# Nanobody variants against a ClpX-type ZB domain-containing protein

The target is a ClpX-type ZB domain-containing protein from Candidatus Rokubacteria bacterium.

Target sequence: MIAKERVAAFLATQRPRSFCDECLARALGIDPSTAYRAAVKTGRAGSSVREYGVCSDCGESRLITRAAH

Starting nanobody sequence: EVQLVESGGGVVQPGRSLRLSCAASGFTFSSYKMHWVRQAPGKGLEWIGNIYALGSTFYNPSLKSLVTISRDDSTNTLYLQMNSLRAEDTAIYYCARGRRGVLDQWGVEGIDSWGKGTLVTVSS

In silico complex, binder last:
């Protein structure tokens, strides 16, 4: 699967949890720049929401991504 | 009310291993990053490391090869495994809960709740 599909699938399994790009990268085993670009693509496609919030992994205030539903 | 109760401390010979436990209650344990911190006699607080909600661990570089942090969210328990204990590892060991909603907090500055501690004495 391409990175966007991997991100979308992961977020779907994690509802309602949300993740910053670094924690998302670590969970998927990809580099942070790839995770960032993929997460943006899932947001543009409507399968995720990107917003300011608290990451469900590290607990820090970050730009996070979660499944839209 | 947040409660963190450490156990497993005691007197242990140098070179031995010891596993400390921390029983957490009064909050959603699985949602929090958790920490271990120690304080040797007459010294300041020394951050040992932490563990994120999904299990990633980060350690004080000076202790990295000697300790392992783990968590069991089904029993609300945090663990510290210590190996090859030395006399300088004699300290009170504290379980601690990480702050949420802050940016880039590391070490003890990222802690909002503390246990009472458990004493480990490494002695021949």
């Amino acid at each position: 699967m391409i990175a966007k599909e991997r991100v979308a699938a992961f977020l779907a399994t994690q509802r309602p949890r949300s993740f910053c790009d670094e924690c998302l990268a670590r969970a998927l085993g990809i580099d942070p720049s790839t995770a960032y670009r993929a997460a943006v693509k899932t947001g543009r496609a409507g399968s995720s929401v990107r917003e300011y919030g608290v990451c469900s992994d590290c607990g820090e205030s970050r730009l996070i991504t979660r499944a839209a539903h | 009310e947040v409660q963190l109760v450490e156990s497993g401390g005691g007197v242990v010979q140098p070179g031995r291993s010891l596993r400390l436990s921390c029983a957490a209650s009064g909050f959603t344990f699985s949602s929090y990053k958790m920490h271990w911190v120690r304080q040797a006699p007459g010294k300041g607080l020394e951050w040992i490391g932490n563990i994120y909600a999904l299990g990633s661990t980060f350690y004080n570089p000076s202790l990295k090869s000697l300790v392992t942090i783990s968590r069991d969210d089904s029993t609300n328990t945090l663990y510290l495994q210590m190996n090859s204990l030395r006399a300088e590892d004699t300290a009170i060991y504290y379980c601690a809960r990480g702050r949420r909603g802050v940016l880039d907090q590391w070490g003890v500055e990222g802690i909002d709740s503390w246990g009472k501690g458990t004493l480990v004495t490494v002695s021949s």

All structures described here, and all gains, losses and neutral effects, are computational estimates rather than measurements.

## Step 1: Ala53His

With Ala53His, the predicted association of the binder with the target deteriorates sharply. Ala53, in CDR2, rests against target Asp57 and hydrogen-bonds to it through its own backbone, whereas the histidine variant cannot be placed reliably on the target. A plausible reading is that the imidazole ring is too large for such a close approach of the main chains. The starting design remains the incumbent, the best design so far.

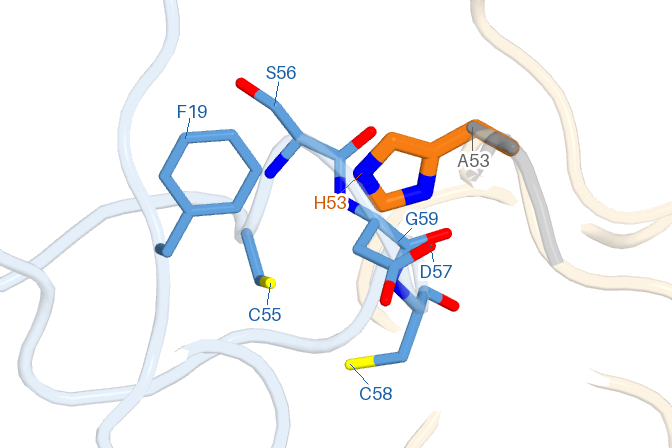
Ala53His is laid onto the incumbent's pose near target Phe19 and Cys55 to Gly59, with the old side chain gray, the new one orange and the target's residues blue. These views use one predicted model apiece and draw its polar contacts as dashes; a bond that most other predictions lack is treated as absent in the text.

## Step 2: Leu54Lys + Leu103Ser

Leu54Lys + Leu103Ser is predicted to weaken binding greatly. Leu54 in CDR2 lies against target Phe19 and Asp57, while Leu103 in CDR3 only grazes target Ser61 and Arg62. The variant has no dependable binding geometry. Placing a charge against an aromatic ring that previously met leucine may be costly, but this step cannot separate the edits.

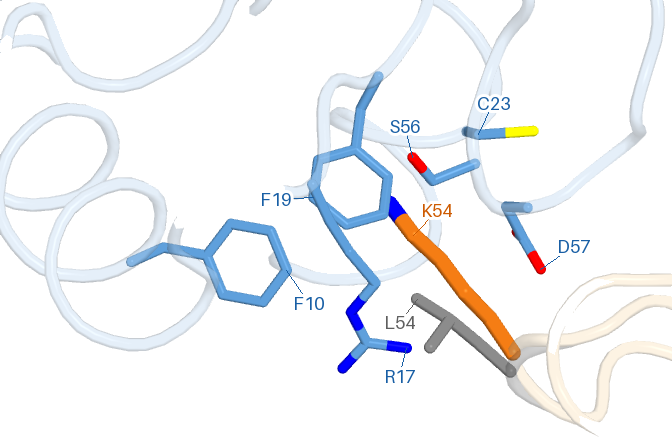
Leu54Lys is overlaid on the incumbent's pose near target Phe10, Arg17, Phe19 and Asp57.

## Step 3: Lys33Ile + Ser56Tyr

With Lys33Ile + Ser56Tyr applied, binding is expected to be much reduced. Lys33 in CDR1 forms a salt bridge with target Glu60 and a hydrogen bond to the backbone of target Cys58, and an isoleucine side chain can supply neither. The binder's Ser56, in CDR2, merely brushes target Arg26. No convincing complex emerges, which could reflect the lost amino group, the added tyrosine bulk or both.

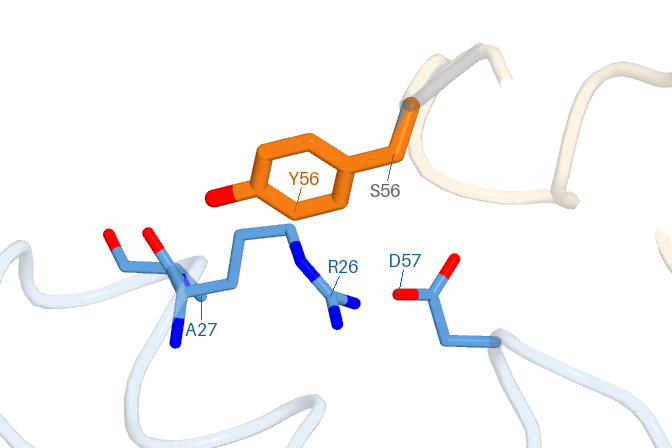
The binder's Ser56Tyr is superimposed on the incumbent's pose beside target Arg26, Ala27 and Asp57.

## Step 4: Leu54Asn + Val102Lys

With Leu54Asn + Val102Lys, the modelled association becomes far poorer. Asparagine is shorter and more polar than leucine, so it probably covers target Phe19 less well. Val102 in CDR3 shares a main-chain hydrogen bond with target Ser61, a strand pairing that β-branched residues generally suit. The variant's placement is uncertain, and either edit may be responsible.

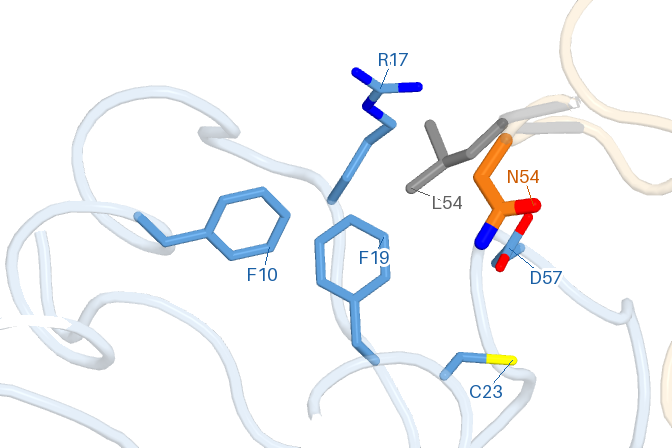
Leu54Asn is set into the incumbent's pose among target Phe10, Phe19, Cys23 and Asp57.

## Step 5: Tyr52Ile + Leu103Trp

Tyr52Ile + Leu103Trp severely weakens computed binding. Tyr52 in CDR2 lies across target Cys23, Asp57 and Cys58, a surface that the smaller isoleucine may be unable to span. Tryptophan meanwhile adds a large ring where Leu103 had only marginal contact. Without a trustworthy model of the new complex, lost packing cannot be told apart from crowding.

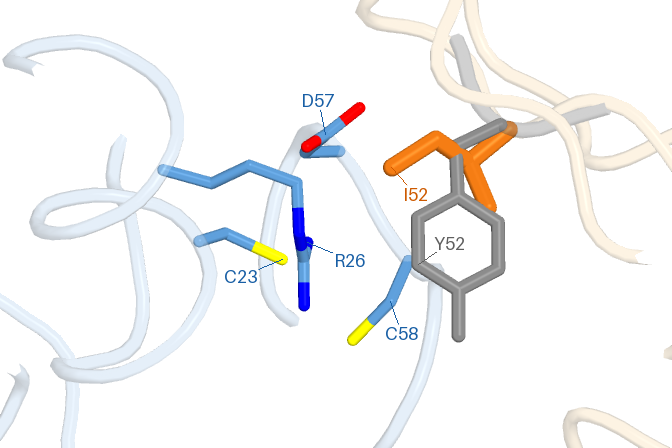
Tyr52Ile is laid onto the incumbent's pose beside target Cys23, Arg26, Asp57 and Cys58.

## Step 6: Ala53Val

With Ala53Val applied, binding is predicted to be enhanced. Valine preserves alanine's packing and backbone hydrogen bonds with target Asp57, and it also reaches target Ser56. Its additional methyl groups appear to fill spare room without pushing the main chains apart, as histidine may have done. This variant becomes the incumbent, and Val53 is carried forward.

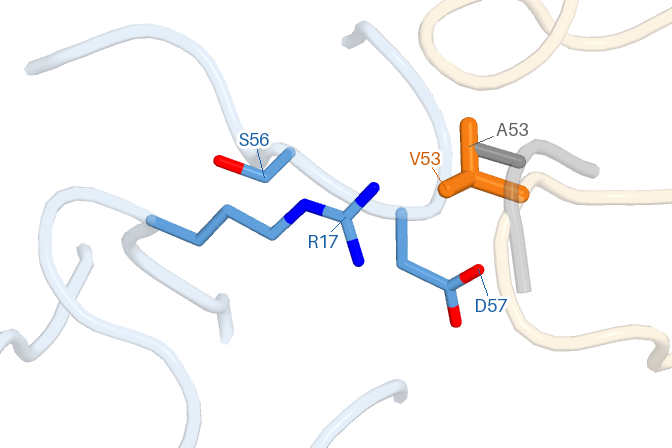
Ala53Val is shown with target Arg17, Ser56 and Asp57.

## Step 7: Arg99Trp

With Arg99Trp, the computed association deteriorates steeply. Arg99 in CDR3 makes only glancing contact with target Gly59, yet the tryptophan variant has no well-defined position on the target. The contacts do not explain so large a loss, although an effect on the shape of CDR3 is possible.

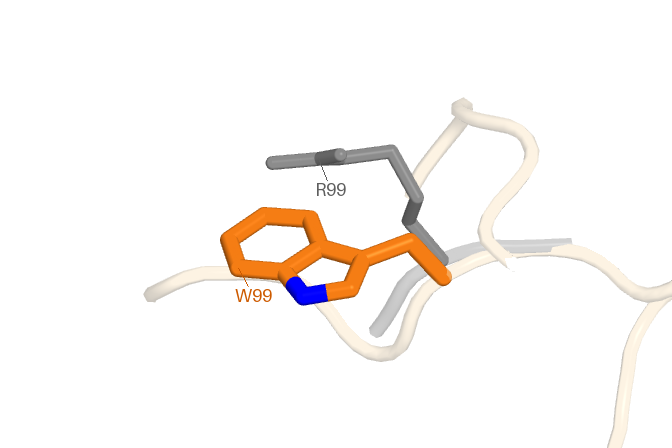
Arg99Trp is overlaid on the incumbent's pose, with no target residue near enough to be drawn.

## Step 8: Phe58Val

Phe58Val is predicted to weaken binding. In the incumbent, this CDR2 phenylalanine leans on Arg26 in a target helix, whereas valine keeps no persistent contact with the target. An aromatic ring offers a broad face to an arginine side chain, and valine is probably too short to take its place. Phe58 is retained.

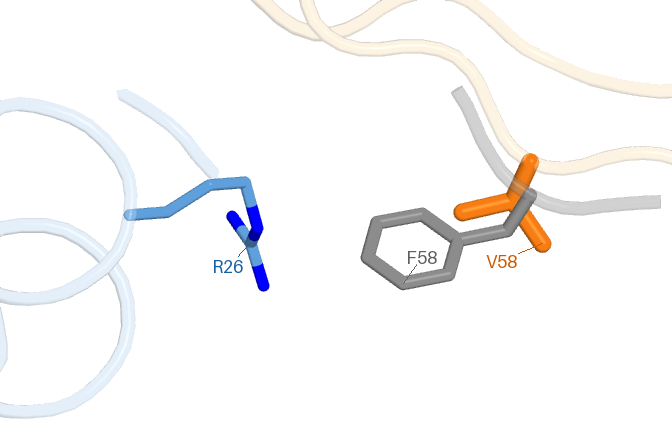
The binder's Phe58Val is shown beside target Arg26.

## Step 9: Val53Trp + Val102Gln

With Val53Trp + Val102Gln applied, modelled binding is greatly reduced. Val53 fits against target Ser56 and Asp57, while Val102 in this incumbent only skims target Gly59, Glu60 and Ser61. The variant yields no reliable complex. Crowding by tryptophan would agree with the histidine result in step 1, though the glutamine may also contribute.

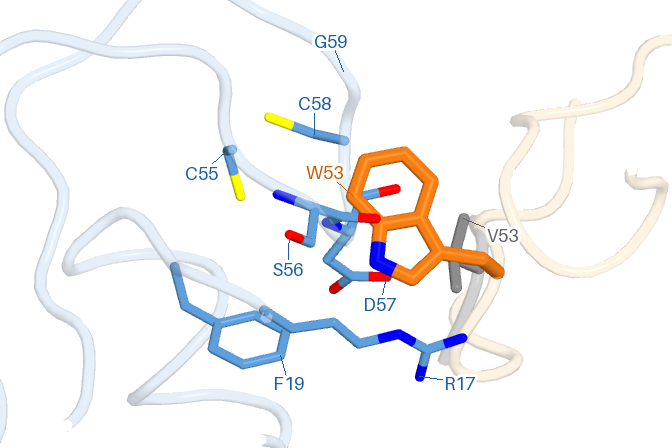
Val53Trp is superimposed on the incumbent's pose near target Arg17, Phe19 and Cys55 to Gly59.

## Step 10: Leu54Lys

With Leu54Lys alone, the predicted association deteriorates drastically. Leucine contacts target Phe19 and Asp57 and hydrogen-bonds to the latter through its backbone; with lysine, the binder has no settled placement. This edit therefore suffices for a loss like that in step 2. Although lysine might seem a good partner for the nearby aspartate, the site apparently favors nonpolar packing.

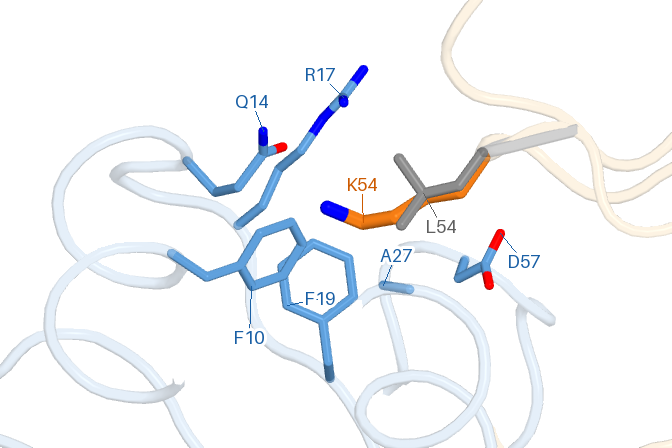
Leu54Lys is set into the incumbent's pose among target Phe10, Gln14, Phe19, Ala27 and Asp57.

## Step 11: Val53Gln

Val53Gln is computed to weaken binding by a wide margin. Valine's close fit against target Ser56 and Asp57 gives way to an uncertain arrangement of the chains. Glutamine is flexible and can form hydrogen bonds, but like histidine and tryptophan it extends well beyond valine. Together, these variants suggest a shallow space suited to a compact nonpolar side chain.

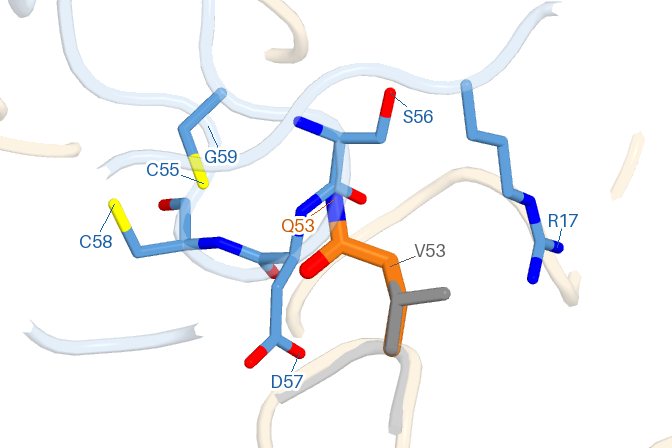
Val53Gln is laid onto the incumbent's pose near target Arg17 and Cys55 to Gly59.

## Step 12: Gly101Tyr + Val102Asn

With Gly101Tyr + Val102Asn applied, binding is expected to fall steeply. The backbone of Gly101 in CDR3 hydrogen-bonds to target Gly59 and Ser61, while Val102 touches this strand only lightly. No credible bound structure is obtained for the variant. Glycine may allow a closeness or a backbone conformation that tyrosine cannot, but its role is not isolated here.

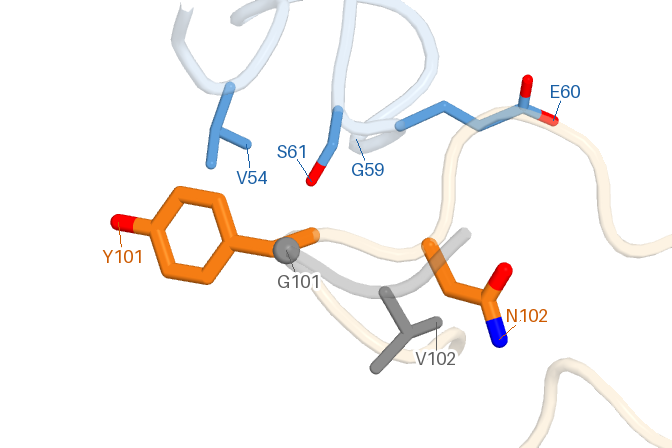
Gly101Tyr + Val102Asn is overlaid on the incumbent's pose beside target Val54, Gly59, Glu60 and Ser61.

## Step 13: Gly101His + Gln105Ser

With Gly101His + Gln105Ser, the modelled association again becomes far poorer. Gln105 in CDR3 hydrogen-bonds to the backbone of target Gly59 and rests on target Glu60, contacts that serine may be too short to keep. Histidine puts a ring where Gly101 meets the target strand, and the variant cannot be positioned with confidence. Loss of the glycine is common to this step and the previous one, which makes it a suspect without proving it the cause.

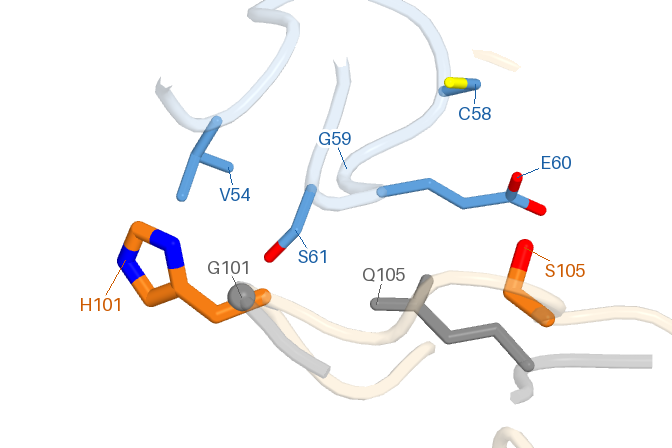
Gly101His + Gln105Ser is superimposed on the incumbent's pose near target Val54 and Cys58 to Ser61.

## Step 14: Gln105Gly + Trp106Arg

Gln105Gly + Trp106Arg is predicted to strengthen binding. The glutamine's contacts disappear, and the backbone of Gly105 instead hydrogen-bonds to target Glu60. At neighboring position 106, neither tryptophan nor arginine engages the target consistently. Glycine may let CDR3 present its main chain more favorably, but an indirect contribution from arginine cannot be excluded. Both edits join Val53 in the new incumbent.

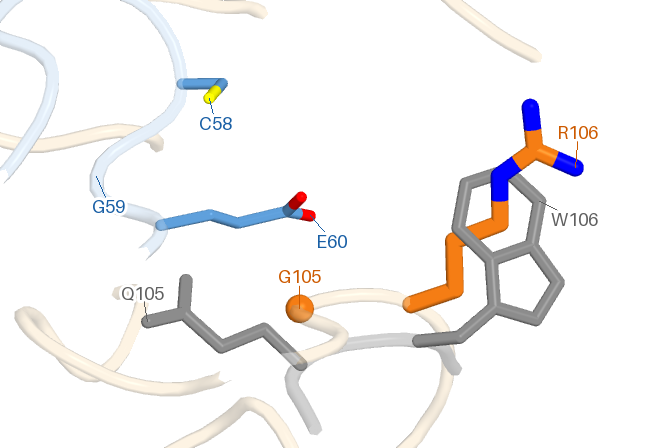
Gln105Gly + Trp106Arg is shown with target Cys58, Gly59 and Glu60.

## Step 15: Ser31Asp

With Ser31Asp applied, predicted binding is maintained at about the same level. Ser31 in CDR1 has no lasting contact with the target, whereas aspartate forms a salt bridge with target Arg17. The attraction may do little more than repay the cost of drawing the charged groups away from water. The incumbent keeps Ser31.

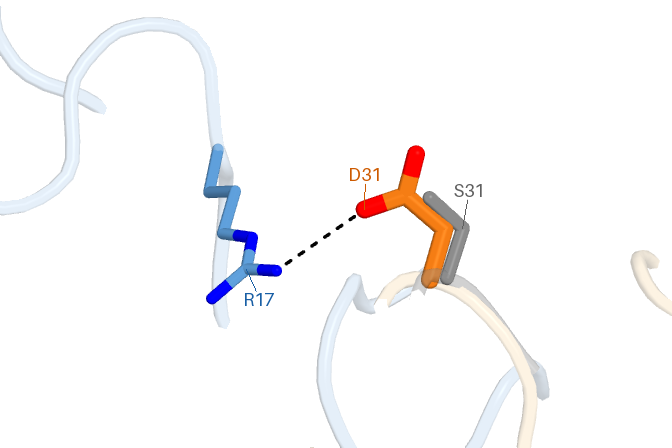
Ser31Asp is shown beside target Arg17.

## Step 16: Leu54Arg + Arg100Thr

With Leu54Arg + Arg100Thr, the computed association deteriorates severely. The edits replace the leucine that meets target Phe19 and Asp57 and shorten the CDR3 side chain that lies against target Val54. The resulting complex is poorly defined. A penalty for arginine at binder position 54 would match the lysine result, although lost packing at position 100 may add to it. Neither edit is kept.

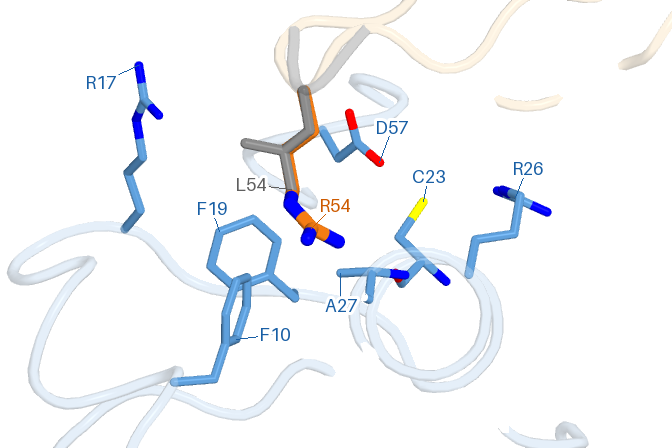
Leu54Arg is laid onto the incumbent's pose among target Phe10, Phe19, Cys23, Arg26 and Asp57.

## The preferred design and what the target favors

The best design overall is that of step 14, which carries Ala53Val + Gln105Gly + Trp106Arg. It ranks far above the starting design in predicted binding, and its interface is modelled with confidence.

Final nanobody sequence: EVQLVESGGGVVQPGRSLRLSCAASGFTFSSYKMHWVRQAPGKGLEWIGNIYVLGSTFYNPSLKSLVTISRDDSTNTLYLQMNSLRAEDTAIYYCARGRRGVLDGRGVEGIDSWGKGTLVTVSS

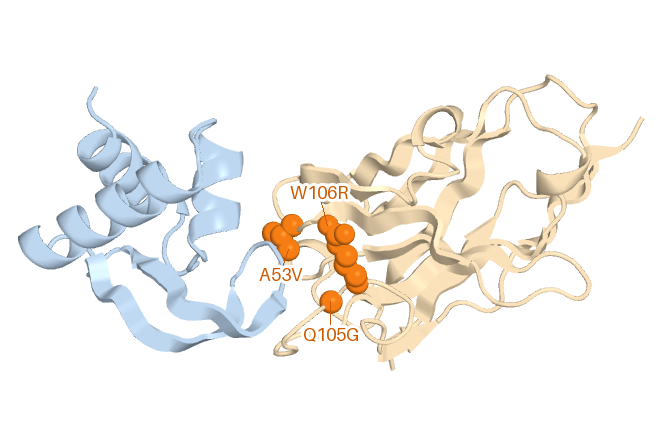
The whole final complex is shown with the target pale blue, the binder pale orange and the side chains of Ala53Val + Gln105Gly + Trp106Arg as orange spheres.

The predictions favor a binder that lays its backbone along target Asp57 to Ser61 and surrounds those hydrogen bonds with well-fitted side chains. The clearest evidence is in CDR2. Position 53 does best with a compact nonpolar residue, valine ahead of alanine, against target Ser56 and Asp57. Binder position 54 favors hydrophobic leucine against target Phe19, and binder position 58 favors phenylalanine over valine beside target Arg26.

Other preferences rest on paired edits and are less certain. The predictions support keeping the binder's positively charged Lys33 opposite target Glu60, aromatic Tyr52 across target Cys23, Asp57 and Cys58, and long Arg100 against target Val54. They also favor Gly101 and Val102, whose main chain pairs with the target strand, and Gly105 together with Arg106. The binder's Asp104 remains near the like charge of target Glu60, but no variant tests whether that matters.

The predictions argue against long or bulky side chains at binder position 53, against positively charged and probably other polar residues at 54, and tentatively against rings at 101. They also favor caution in judging a position by its contacts alone: a new salt bridge from position 31 brings no clear gain, while tryptophan is best avoided at position 99, even though Arg99 scarcely meets the target.